Researcher: The binder covers a surface of large ribosomal subunit protein uL22 from Mycoplasma capricolum, where strands and a nearby helix display arginines and lysines around exposed aromatic side chains.

The target is: MEAKAKLSMIRISPRKMRLVADTIRNKAVSVAVATLKNLNKDAAEPILKLLNSAVANAVNNNGMEADKLYVKTIFVNEGPTLKRFRPRAHGRAYEIFKRTSHVVIVVSDEK

The starting 65-residue minibinder is: SSEAEELLQQLETVLENLKQAKEDGDEEAIAEIEENYEELKDEMEGYDHPGWEEIKARIEYVENQ

Predicted starting complex, target first:
Amino acid sequence: MEAKAKLSMIRISPRKMRLVADTIRNKAVSVAVATLKNLNKDAAEPILKLLNSAVANAVNNNGMEADKLYVKTIFVNEGPTLKRFRPRAHGRAYEIFKRTSHVVIVVSDEK
Amino acid sequence: SSEAEELLQQLETVLENLKQAKEDGDEEAIAEIEENYEELKDEMEGYDHPGWEEIKARIEYVENQ
């Protein structure tokens, strides 16, 4: 059985998200949680929250056992780039680009 | 591929905005544009795209003016 959770439009770039996502792929959930809690990266907190949501979906919706779960799949897609406009003197403006990410985690009790 | 091409287009806009801000002497805009450049640069370096070195050289030339 599998359960998944998704995070959309998180304001962390795909490259930064993928670096953290790679640290937990194919790990037991207990190992993944410990890895993320000890990782000093901005992406660790949102990925940990997403992992906990996938585990809750597995346990609460599918009746799966939490201690048998592992991270079967985690992937990051580029979300939309947000454009922020800043006023400048003389009625001008400039653009600032803020990249976002979409993240999907799938947990499974079957290898 | 399409992510890297979008980044290159965003970097072209950064170049134009930086040129305009420097011409105007707008130090607050210069600082914010350069900070955004560093974020995009970090992302672009992950792709190893052949167009990156050319746009990088152009932006960093303007930074040093």

Modeller: The structures and binding effects here, however believable, are computed rather than measured. Each candidate makes swaps in the binder and is compared with the reference, the best design so far.

Researcher: Take D26P/E32N/E43P. D26 grazes target R88, while E32 and E43 form salt bridges with target R86 and R99, respectively. Does this candidate hold on as well as the start?

Modeller: No, it is predicted to hold far less well, with no reliable pose. Lost bridges and a proline inside helix 2 are plausible causes.

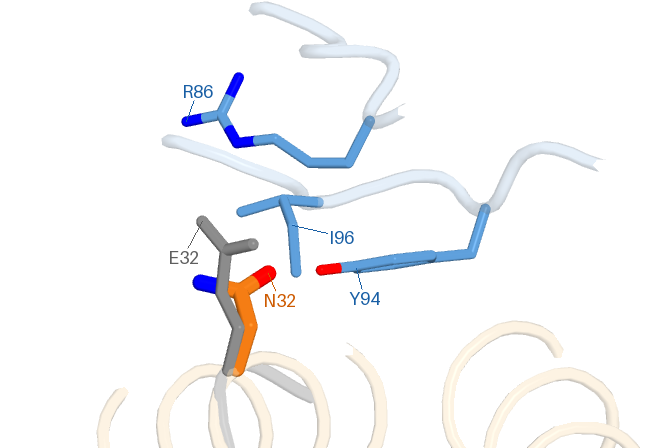
E32N overlaid on the reference pose near target R86, Y94 and I96, with the old side chain gray, the new orange and target residues blue. These views use one predicted model apiece and draw its polar contacts as dashes; the text goes by what most predictions agree on, which may be fewer bonds.

Researcher: In N17Y/E32R/E43H, the same glutamates change along with N17, which touches target Y94 and hydrogen-bonds to the backbone of target E95. Is that expected to enhance or reduce affinity?

Modeller: Expected to reduce it sharply. Its placement is uncertain, but arginine at 32 may repel target R86.

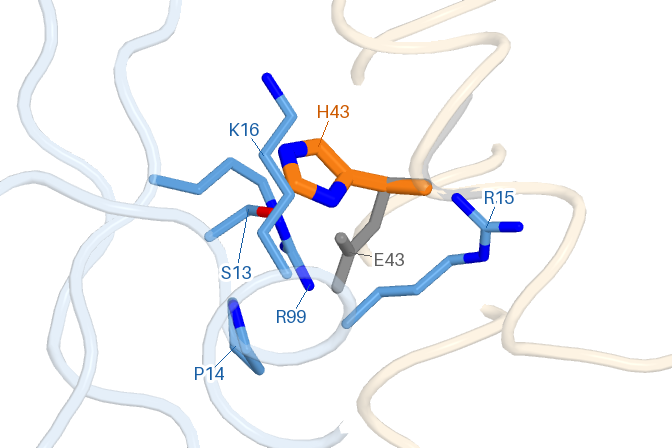
E43H overlaid on the reference pose near target S13, R15 and R99.

Researcher: N36 lies against target I96 and F97, hydrogen-bonding to the latter's backbone, and G46 skims target R15. Is N36F/G46E a stronger or weaker binder?

Modeller: Much weaker in the prediction, with no dependable contacts. Phenylalanine's side chain cannot make that hydrogen bond, which may matter.

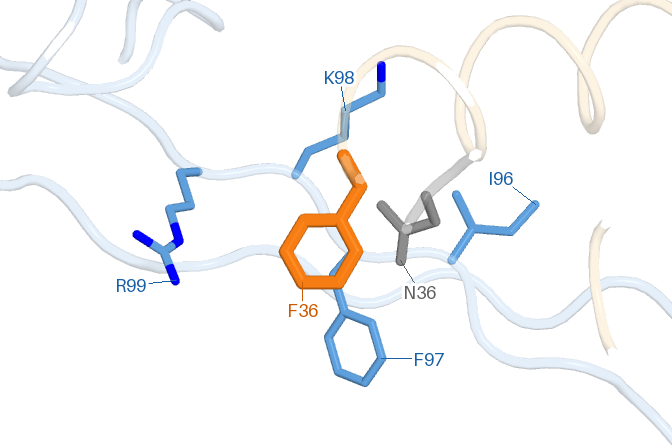
N36F beside target I96, F97 and K98.

Researcher: E3 pairs with target R18 near target E78, while Q10 hydrogen-bonds to target T81 and touches F97. Does E3R/Q10Y hold on as well as before?

Modeller: No, its predicted hold is weaker and its pose unresolved. Charge reversal beside target R18 or tyrosine's bulk could be responsible.

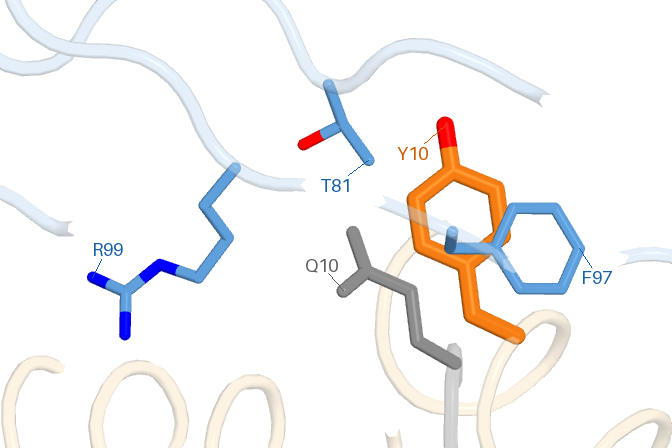
Q10Y beside target T81, F97 and R99.

Researcher: T13 rests on target F97, D24 bridges to target R88 and R92, and N36 bonds to the target backbone. Should T13Y/D24Q/N36K raise or lower affinity?

Modeller: It is expected to lower it greatly. No trustworthy pose emerges, and losing N36 is only one possible cause.

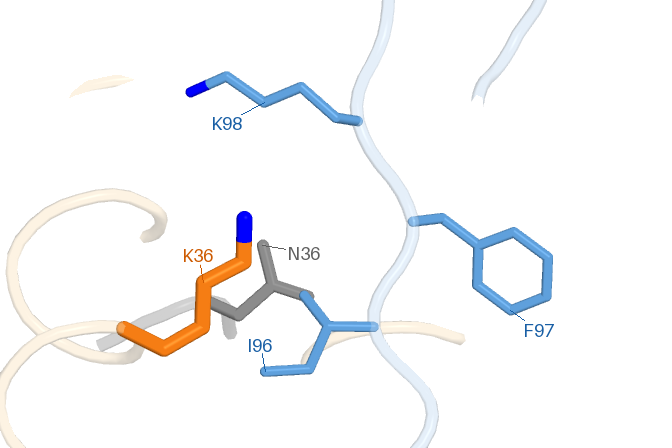
N36K beside target I96, F97 and K98.

Researcher: Q10D changes only the glutamine contacting target T81 and F97. Stronger or weaker?

Modeller: Neither, it is modelled about on par, so the reference stays. D10 still touches target F97 but drops the T81 hydrogen bond. Elsewhere, binder Q20 and E28 engage target R88 and R86, while binder E3 and E43 lose contacts with target R18 and R15. These shifts may cancel.

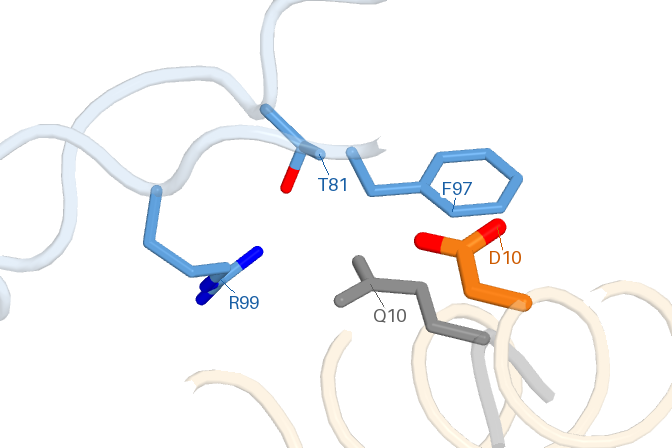
Q10D beside target T81, F97 and R99.

Researcher: E3H/D26K replaces the acid paired with target R18 and the loop acid near target R88. Does it hold on as well?

Modeller: No, less well by prediction. The geometry is unclear, but shedding negative charge probably suits this basic surface poorly.

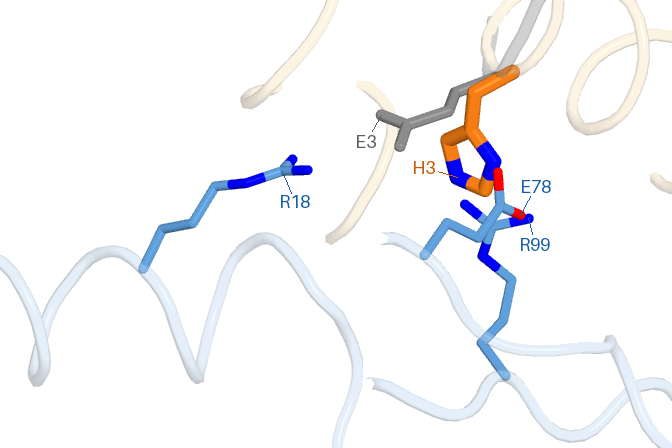
E3H overlaid on the reference pose near target R18, E78 and R99.

Researcher: E3D/E43R shortens the partner of target R18 and replaces E43, which contacts target S13, R15 and R99. Affinity-enhancing or affinity-reducing?

Modeller: Expected to be reducing, with no settled arrangement. Arginine at 43 would face target arginines, so repulsion is plausible.

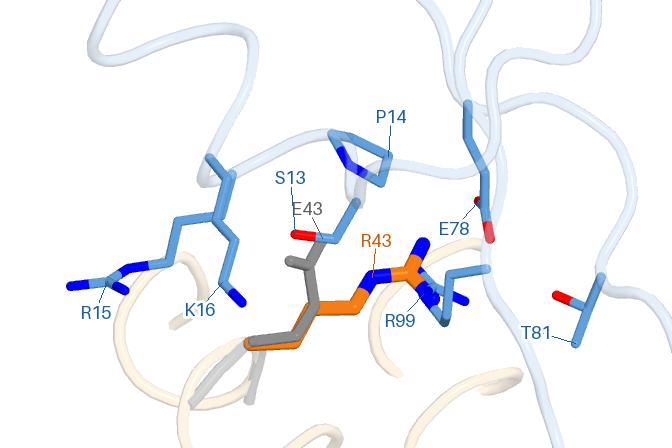
E43R overlaid on the reference pose near target S13, R15 and R99.

Researcher: N36F/G46D alters the asparagine on target I96 and F97 and the glycine near target R15. Stronger or weaker than the reference?

Modeller: Predicted to be far weaker, and it cannot be placed reliably. Either acid at 46 gives this result, which casts suspicion on N36F without isolating it.

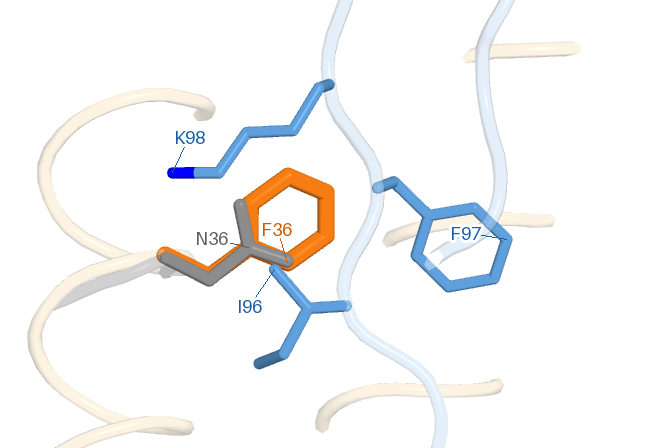
N36F overlaid on the reference pose near target I96, F97 and K98.

Researcher: E6 sits near the like-charged target E78, N36 bonds to target F97, and E39 pairs with target K98. Does E6D/N36V/E39K keep its hold?

Modeller: No, the computed hold is far poorer and the pose doubtful. Valine lacks asparagine's amide, and lysine may repel target K98.

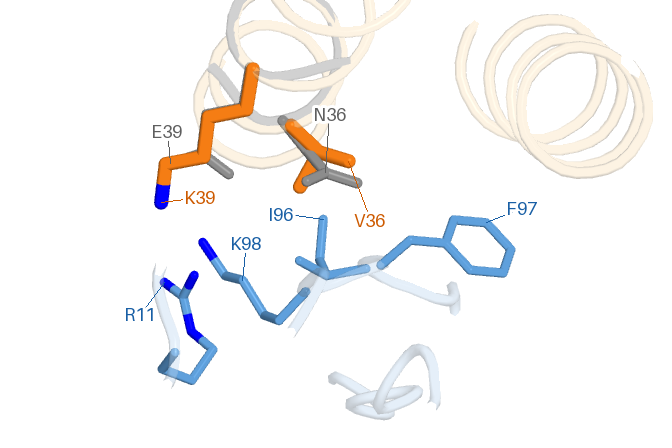
N36V/E39K overlaid on the reference pose near target I96, F97 and K98.

Researcher: N36Q lengthens the side chain bonded to target F97 by one carbon. Would that enhance or reduce affinity?

Modeller: It is expected to reduce it, and no convincing pose remains. Since glutamine keeps the amide, asparagine's exact reach to the backbone seems important.

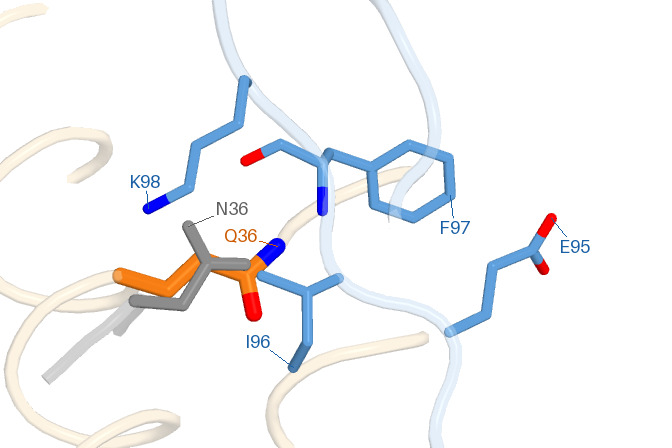
N36Q beside target E95, I96, F97 and K98.

Researcher: Q10R puts arginine where glutamine meets target T81 and F97. Is it stronger or weaker?

Modeller: Far weaker, as modelled. Its contacts are uncertain, but a long, positive side chain may be unwelcome near target R99.

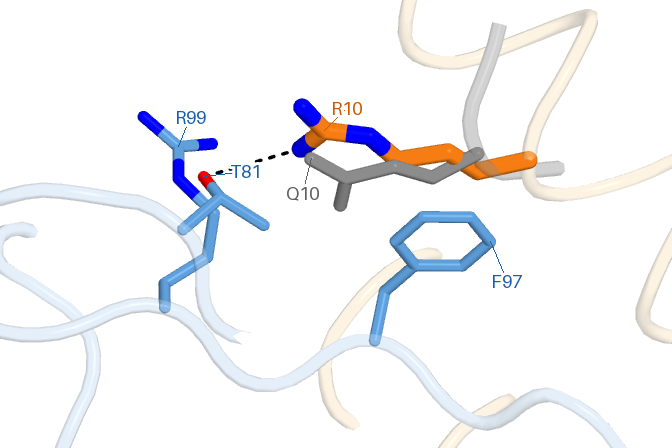
Q10R beside target T81, F97 and R99.

Researcher: D42 has a salt bridge and a backbone hydrogen bond to target R15. Does D42E hold on as well?

Modeller: Yes, just as well in the prediction, leaving the reference unchanged. The hydrogen bond persists and the bridge moves to target K16, apparently an even trade.

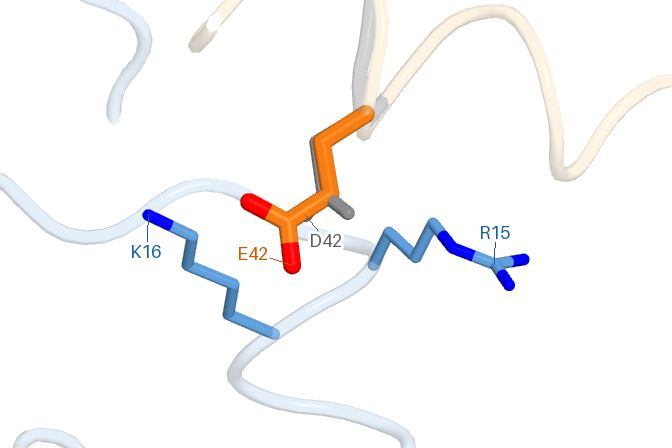
D42E beside target R15 and K16.

Researcher: T13R/D24W replaces the threonine on target F97 and the aspartate pairing with target R88 and R92. Enhancing or reducing?

Modeller: Expected to be enhancing, and this becomes the reference. Binder R13 keeps the contact with target F97 and adds a salt bridge to target E95. W24 gives up the old bridges to lie against target R92 and A93, and binder E45 now pairs with target R15. Either the new charge pairing or tryptophan's broad surface could explain the gain.

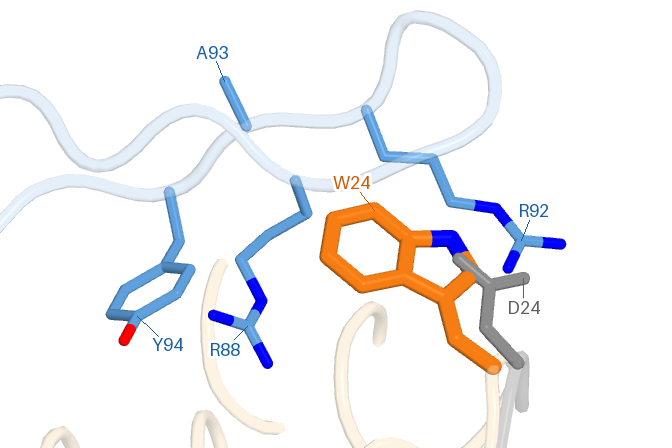
D24W beside target R88, R92, A93 and Y94.

Researcher: In this reference, Q10 nestles against target T81 and F97, still hydrogen-bonded to T81. Is Q10L stronger or weaker?

Modeller: Predicted to be stronger, so it is carried forward. Leucine touches both residues without the hydrogen bond, suggesting that nonpolar packing counts for more here. Binder E6 also gains bonds to target T81 and R99, while binder Y47 loses its hydrogen bond to that arginine.

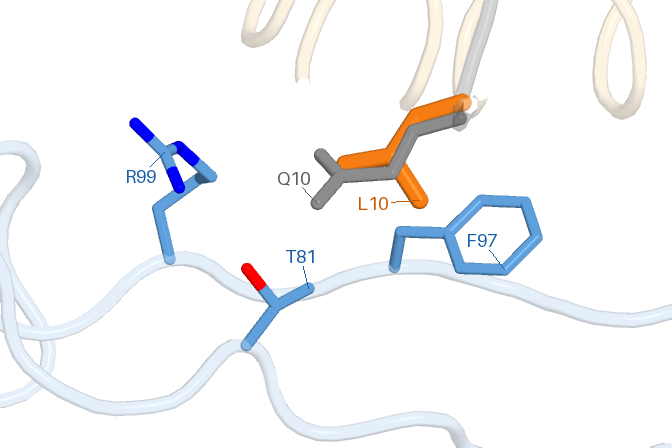
Q10L beside target T81, F97 and R99.

Researcher: S2 has no lasting contact with the target. Does S2D hold on as well as before?

Modeller: Yes, the modelled hold is about equal, and the swap is not kept. Aspartate finds no steady partner either, so its charge probably sits too far away to help.

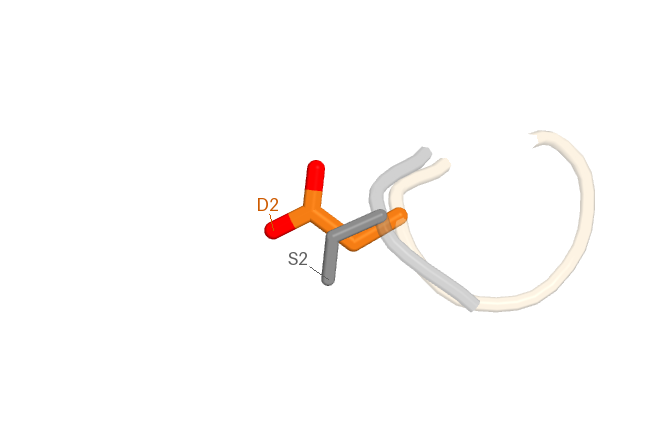
S2D, with no target residue close enough to draw.

Researcher: E6 now bonds to target T81 and R99 while near target E78, L7 leans on target R99, and D42 pairs with target R15. Should E6S/L7I/D42E enhance or reduce affinity?

Modeller: It is expected to enhance it and becomes the reference. S6 merely brushes target E78, I7 stays against target R99, and E42 pairs with target K16. Relieving repulsion at position 6 may outweigh the lost bonds. D42E alone is neutral in the starting design, but the contributions here cannot be separated.

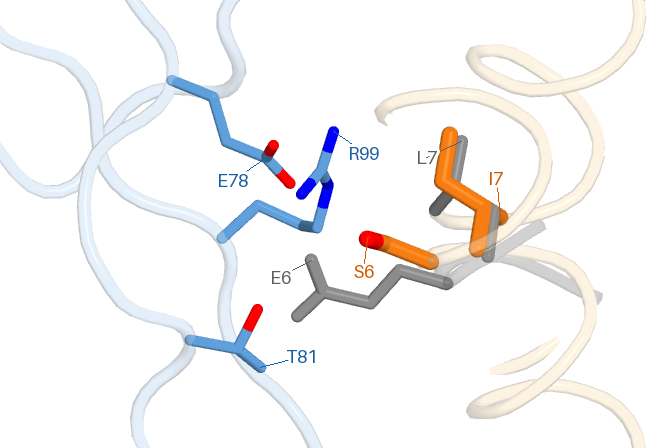
E6S/L7I beside target E78, T81 and R99.

Researcher: Which design is best overall?

Modeller: The one carrying E6S/L7I/Q10L/T13R/D24W/D42E, which has a confidently modelled interface and is predicted to bind far better than the start.

Its sequence is: SSEAESILQLLERVLENLKQAKEWGDEEAIAEIEENYEELKEEMEGYDHPGWEEIKARIEYVENQ

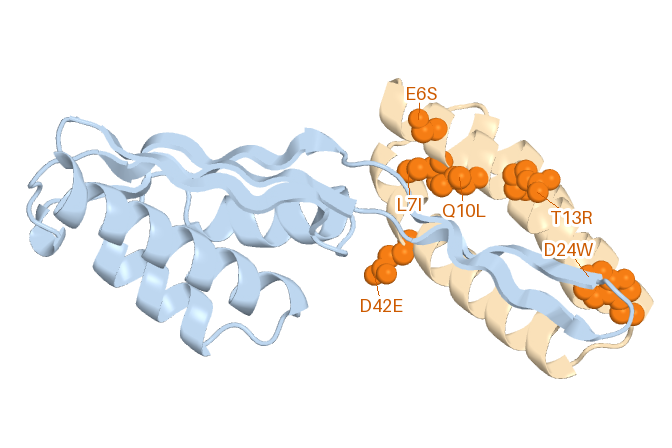
The final complex, with the target pale blue, the binder pale orange and side chains that differ from the start as orange spheres.

Researcher: What does this target want from a binder?

Modeller: The predictions favor close packing around its exposed aromatics: binder L10, R13 and V14 on target F97, and binder N17, A29 and I33 on target Y94. Binder N17 and N36 hydrogen-bond to the strand backbone, and even glutamine falls short at 36. Binder I7 and L40 cover target R99, while W24 covers target R92 and A93.

Around that core, they favor complementary charges. Binder E3 meets target R18, D26 and E28 meet R88, E32 meets R86, E39 meets K98, E42 meets K16, and E43 meets R99, while binder R13 meets target E95. They argue against replacing N36 or putting arginine at 10. On the weaker evidence of combined swaps, they also discourage proline within helix 2, an acid at 6, and positive charges facing the target's basic residues.